A minibinder against pea thaumatin-like protein

The binder covers a surface of the thaumatin-like protein from Pisum sativum that is made mostly of β-strands. These offer backbone hydrogen bonds and a cluster of aliphatic and aromatic side chains, bordered by polar groups and loops.

Target sequence: MRFQLGCLYSMFGLSLTAYRRLWEWQLNSGQTWSIDIPAGTSSGRIWGRTGCNFDGSGRGSCQTGDCGGALSCSLSGQPPLTLAEFTLNGGNNQDYFDLSVIDGFNIPMQFAPTSNGCNKVRTCREKSCPDAYQYPSDDTKTVSCPGGTNYRIVFCP

Starting binder, 72 residues: MSQRITIELRLAGRDFRPLSSLSDADAERTIRAEPADGGRYRVTLSIDADGLSVVFEAEMNPENARAFLAAN

The starting binder's first strand pairs with target stretches around Ile35 and Ile153, and its fourth strand with the stretch around Trp47. All structures and outcomes here come from prediction, and none has been measured in a laboratory. Each design makes several changes to the baseline, the best binder so far, and is compared with it.

1. R4F in the first strand, with E57D and M60D in the fourth, is strongly disfavored by the calculation. In the baseline, binder Arg4 and Glu57 form salt bridges with target Asp36 and Arg45, while Met60 rests on target Pro38 and Thr41. Phenylalanine cannot pair charges, aspartate has less reach than glutamate, and a carboxylate is a poor substitute for methionine against proline. The new complex is too uncertain to assign contacts.

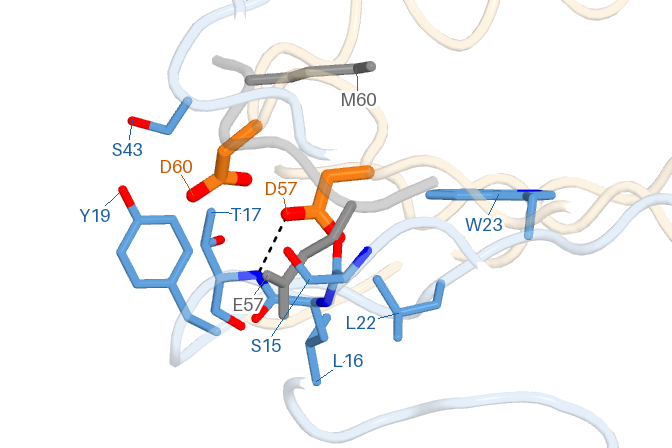
E57D and M60D are shown with target Leu16, Tyr19, Trp23 and Ser43, with old side chains gray, new ones orange and target residues blue. Only one of the repeated predictions is pictured each time, with dashes for its possible hydrogen bonds; the description keeps to bonds found in a majority of the models.

2. The calculation strongly disfavors I7K, L11E and F56Y. Binder Ile7, in the first strand, lies against target Trp33, Ile35 and Phe155, and loop residue Leu11 against target Gln4 and Leu8. Neither charged replacement keeps a stable contact. Tyr56, in the fourth strand, loses target Ile35, and the binder shifts. Placing lysine in a nonpolar cluster is a plausible cause.

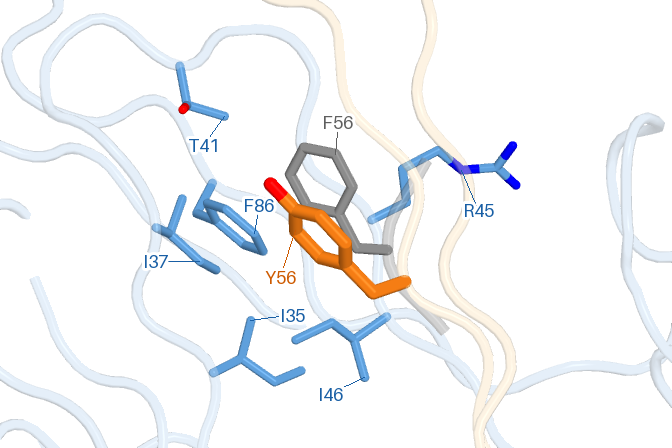
F56Y is shown with target Ile35, Ile37, Ile46 and Phe86.

3. I7W, L22M, R29Y and T44I are disfavored. Binder Trp7 keeps the isoleucine's partners and adds target Ile46 and Ile153, and Ile44 adds target Ser74. However, Tyr29 loses the arginine's hydrogen bond to the backbone of target Ser34, and loop residue Met22 makes no lasting contact. The indole may crowd its site, so touching more residues need not mean fitting better.

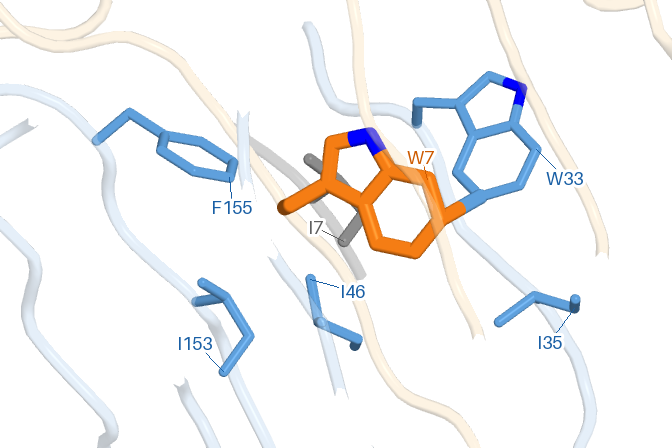
I7W is shown with target Trp33, Ile35, Ile46, Ile153 and Phe155.

4. With Q3D, R32M and F56Y, the design is strongly disfavored. Binder Gln3, early in the first strand, hydrogen-bonds to target Asp95 and the backbones of Ile37 and Thr149. Asp3 makes only a backbone bond to target Ala39, and the strand slips along its partner. Met32 and Tyr56 retain their predecessors' contacts. A carboxylate unable to replace the amide beside target Asp95 may explain the slip.

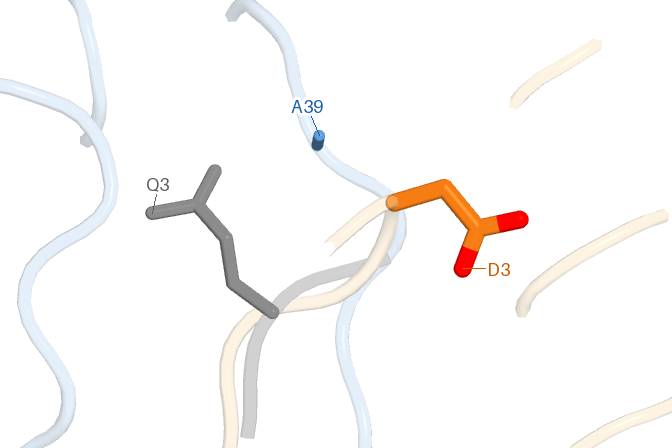
Q3D is shown with target Ala39, the old binder laid onto the new pose.

5. L11D, S46T and E59L are favored by the calculation and carried into a new baseline. Binder Leu59 keeps the fourth strand's backbone bond to target Ser42 and adds packing against Ser43. Thr46, a residue well suited to strands, preserves the hydrogen bond to the backbone of target Cys73. Asp11 only grazes target Leu8, suggesting that this loop can do without leucine. No single change can be credited.

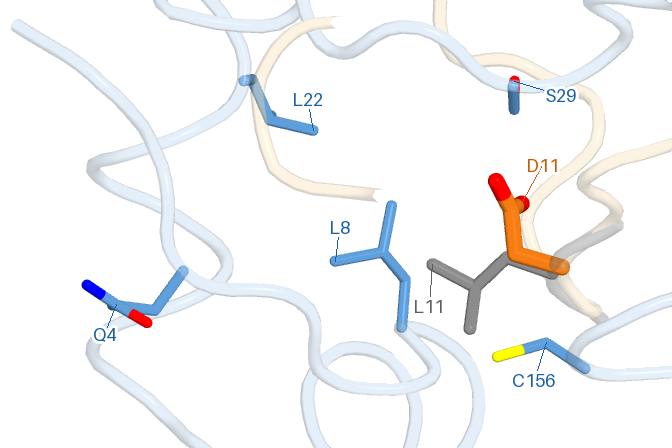
L11D is shown with target Gln4, Leu8, Ser29 and Cys156.

6. The calculation disfavors M1F, I5M, V55L and F68M. In the first strand, binder Met5 reaches target Phe111 but loses Ile46 and Ile153. In the helix, Met68 gives up the ring's contacts with target Ile35 and Asp36. Phe1 and Leu55 keep the earlier contacts. Flexible methionines may fill these sites less snugly than the side chains they replace.

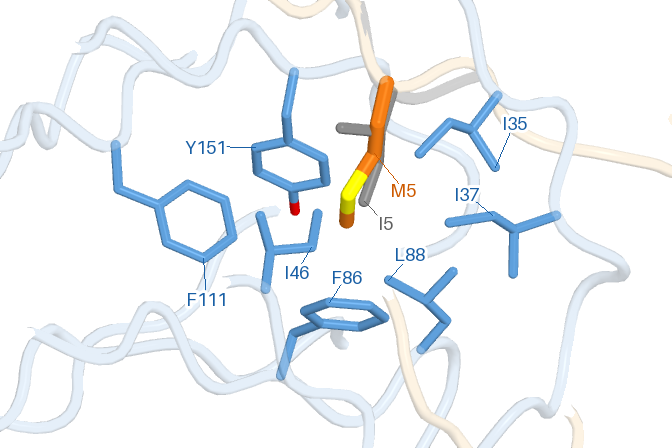
I5M is shown with target Ile37, Ile46, Phe86 and Phe111.

7. S2T, S21P, D48H and A58G are favored, and all four join the baseline. Binder Ser2 only brushes the target, whereas Thr2, with its extra methyl group, settles against target Asp36, Ile37 and Pro38. In the third strand, His48 extends the aspartate's contact with target Leu71 to Cys52 and Phe54. Pro21 and Gly58 make glancing contacts. Added packing at positions 2 and 48 is a reasonable explanation.

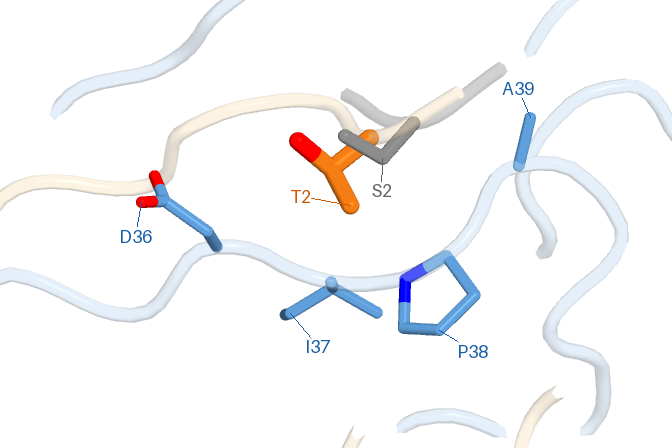
S2T is shown with target Asp36, Ile37, Pro38 and Ala39.

8. E8T, S23Y and D26H are strongly disfavored, and the binder adopts a different pose. Its Thr8 keeps the first strand's backbone bonds to target Ile153 and Phe155, but trades packing against Arg152 for a hydrogen bond to Thr32. Loop residues Tyr23 and His26 find no stable partner. These local contacts do not explain so large a loss.

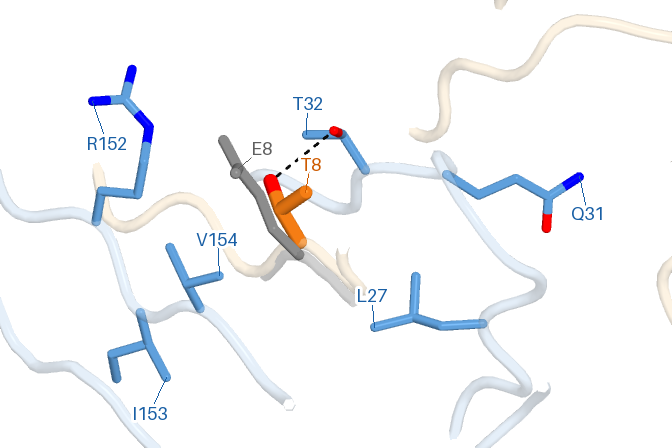
E8T is shown with target Thr32, Arg152, Ile153 and Val154.

9. For R32E, D50Q, F56Y and E57W, the calculation is strongly unfavorable. Binder Trp57 lies against target Arg45 and Trp47 but cannot form the glutamate's salt bridge. Glu32 exchanges target Ser74 for Ser72, and Gln50 skims target Cys52. Tyr56 keeps the phenylalanine's partners, yet brings a hydroxyl among the nonpolar target Ile37, Ile46 and Phe86. That hydroxyl and the lost charge pair are both suspects.

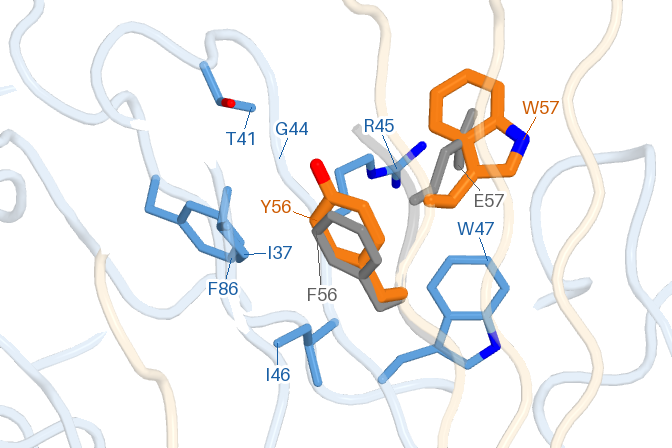
F56Y and E57W are shown with target Ile37, Arg45, Ile46, Trp47 and Phe86.

10. The calculation is indifferent to I5V, E8Y and R32N, so the baseline stays. The shorter binder Val5 keeps target Ile37 and Ile153 but no longer reaches Ile46 or Phe86. Tyr8 adds packing against target Val154, and Asn32, in the second strand, hydrogen-bonds to target Ser72 and the Cys73 backbone. Gains and losses may cancel.

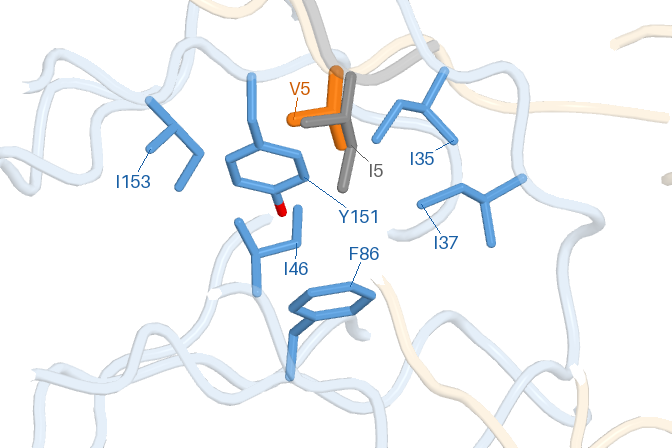
I5V is shown with target Ile37, Ile46, Phe86 and Ile153.

11. I5L, G13A and I47V are strongly disfavored. Binder Leu5 exchanges target Ile153 for Tyr151, Val47 loses the third strand's hold on target Trp33 and Ile35, and Ala13 makes only faint contact. The pose shifts, and binder Ile7 also stops packing against those two residues. Position 5 may prefer β-branching, as in isoleucine and valine, although shortening residue 47 could equally be responsible.

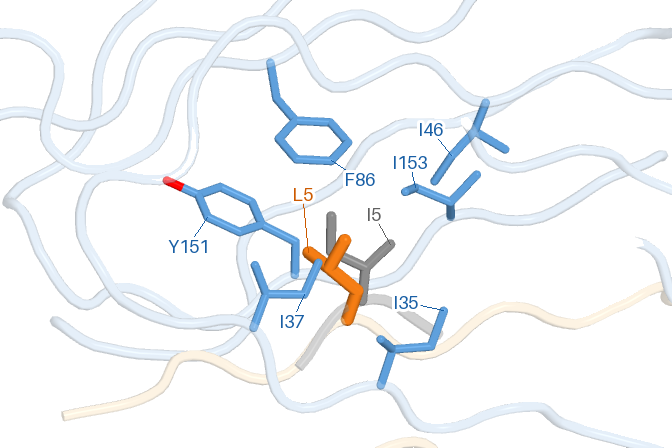
I5L is shown with target Ile37, Ile46, Tyr151 and Ile153.

12. R4H, P21S and R29Q come out about even and are not retained. Binder His4 replaces the salt bridge to target Asp36 with a hydrogen bond and packs against target Asn150, so a polar partner appears sufficient here. Gln29 loses the bond to target Ser34, and Ser21 remains peripheral, with no evident net cost.

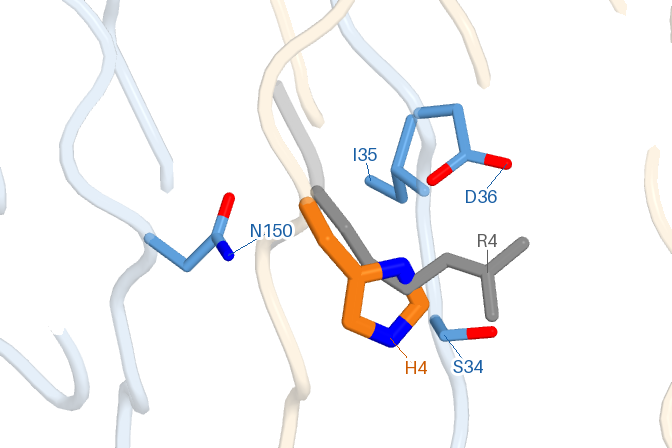
R4H is shown with target Ser34, Asp36 and Asn150.

13. The calculation strongly disfavors R10A, S23D and L59E. Binder Ala10 removes a positive charge near target Arg152, but also loses packing against Val154. In a different pose, Glu59 leaves target Ser42 and Ser43, and Asp23 merely grazes target Ser72. The starting binder holds its place with Glu59, so that reversal is unlikely to be the whole explanation.

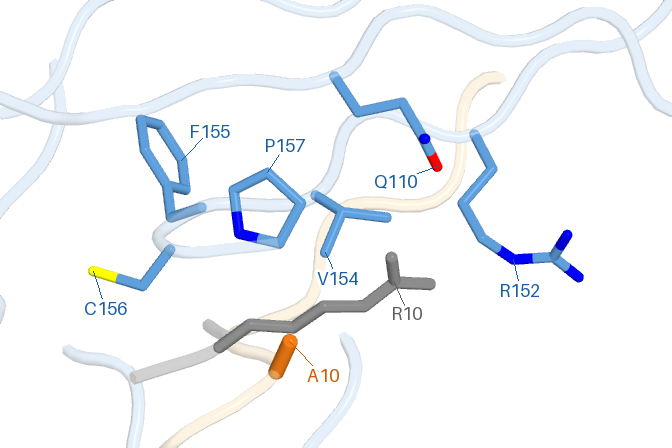
R10A is shown with target Arg152, Val154, Phe155 and Pro157.

14. T6E, I7Y, F16Y and S53F are strongly disfavored. Binder Glu6 gains a salt bridge to target Arg152, Tyr7 adds target Ile153, and Tyr16 reaches target Leu8 and Gln26. Phe53 spreads over target Cys52, Phe54 and Leu71 but loses the serine's hydrogen bond to Arg49. The added contacts do not account for the outcome; crowding by a ring at position 7 is again possible.

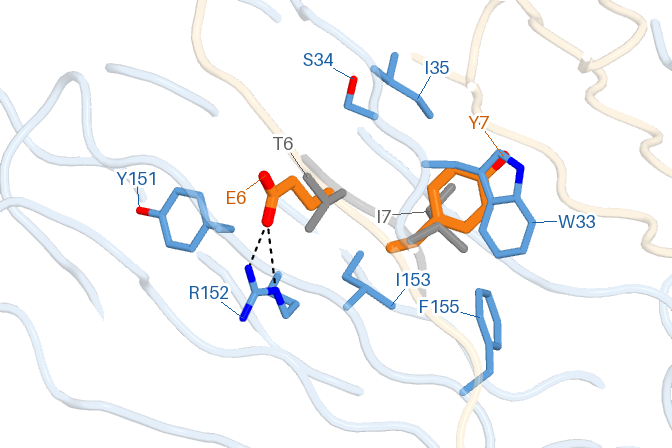
I7Y and T6E are shown with target Trp33, Ile35, Arg152, Ile153 and Phe155.

15. E8T, D24Q and L52V are neither favored nor disfavored, leaving the baseline in place. Binder Thr8 packs against target Arg152 and Val154, Val52 exchanges target Phe155 for Phe12, Leu22 and Trp33, and Gln24 stays at the margin. Since E8T is tolerated here, the loss in design 8 probably involves its accompanying loop changes.

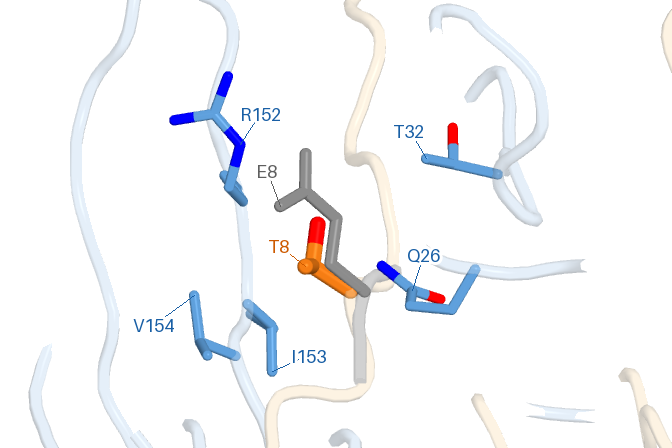
E8T is shown with target Thr32, Arg152, Ile153 and Val154.

16. The calculation disfavors T2V, R40T and G58T. Binder Val2, lacking threonine's hydroxyl, loses target Ile37, and Thr40 drops the arginine's hydrogen bond to target Ser42. Thr58 gains contacts with target Thr41 and Ser42, but binder Met60 comes off target Pro38. A bulkier residue 58 may disturb this corner of the interface.

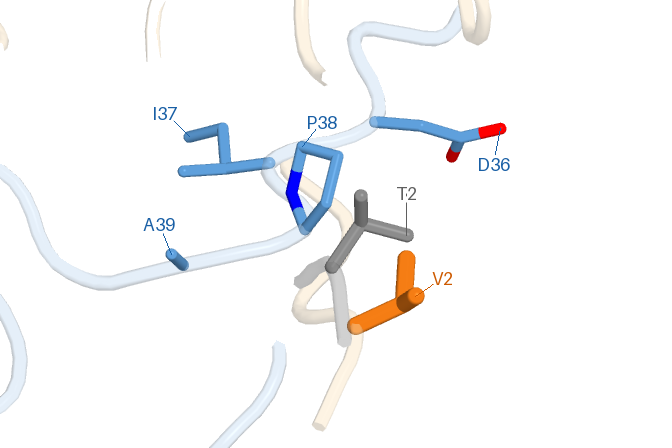
T2V is shown with target Asp36, Ile37 and Pro38.

17. L19A, E34A and F56I are neutral in the calculation and are not kept. Binder Ala19 still touches target Gln26, and Ala34 gives up only a faint contact. Ile56 retains target Ile46 while losing Ile37 and Phe86. With all three Tyr56 designs strongly disfavored, this suggests that nonpolar character matters more here than a ring.

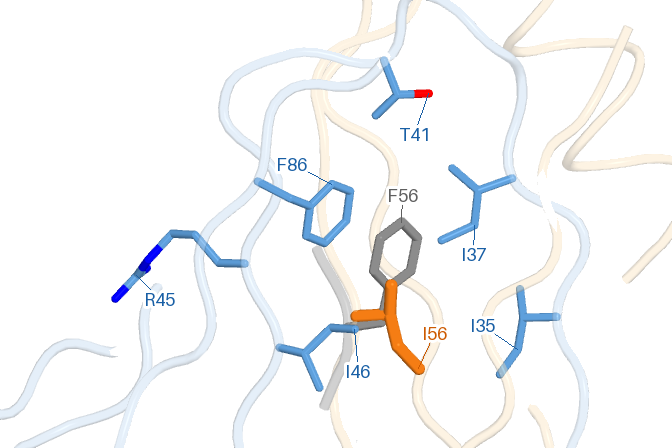
F56I is shown with target Ile37, Ile46 and Phe86.

18. I7V, E8R and L22F are strongly disfavored, with the binder in another pose. Its Val7 loses packing against target Trp33 and Ile35, and Phe22 leaves target Trp33 for Trp23 and Trp25. Arg8 no longer lies against target Arg152, perhaps through charge repulsion. Valine may also be too small for its site.

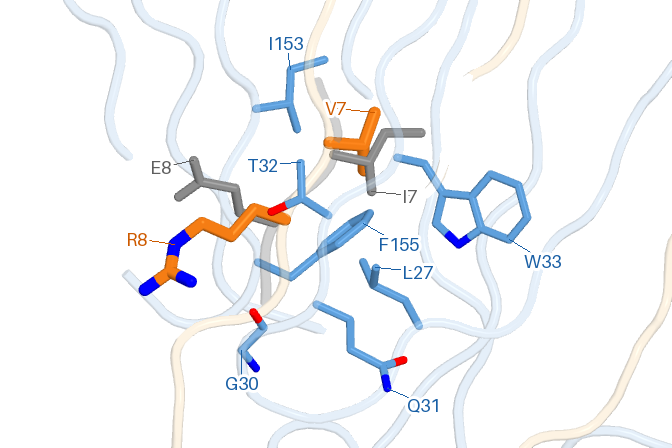
I7V and E8R are shown with target Trp33, Ile153 and Phe155.

Design 7 is the best overall. It carries S2T, L11D, S21P, S46T, D48H, A58G and E59L, is strongly favored over the start, and has a confidently predicted interface.

Final binder: MTQRITIELRDAGRDFRPLSPLSDADAERTIRAEPADGGRYRVTLTIHADGLSVVFEGLMNPENARAFLAAN

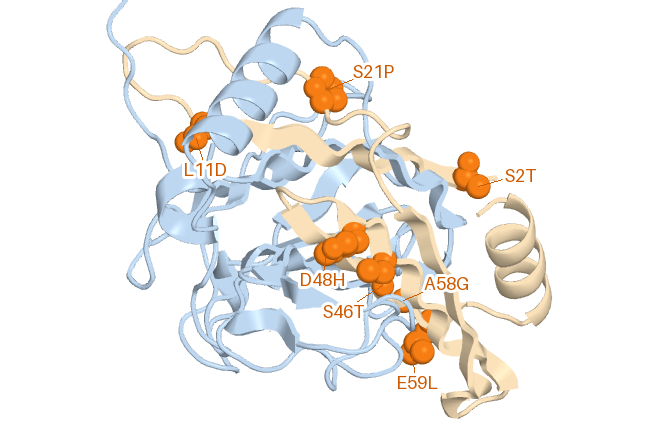
The final complex is shown with the target pale blue, the binder pale orange and side chains that differ from the start as orange spheres.

The predictions favor a binder whose first and fourth strands pair with the target backbone and present well-fitted nonpolar side chains. Binder position 7 is best served by isoleucine against target Trp33, Ile35 and Phe155. Position 5 suits isoleucine or valine, and position 56 phenylalanine or isoleucine. Binder Ile47, Met60 and Phe68 extend this cover.

Around that core, the calculation favors binder Gln3 beside target Asp95, arginine or histidine at position 4 beside target Asp36, and Glu57 opposite target Arg45. Binder Thr2, His48 and Leu59 add packing at the edges, while positions 8 and 32 tolerate some variety. Disfavored designs include those with charged, aromatic or shorter residues at 7, tyrosine at 56, aspartate at 3 or arginine at 8. Because changes always come in groups, these preferences remain inferences.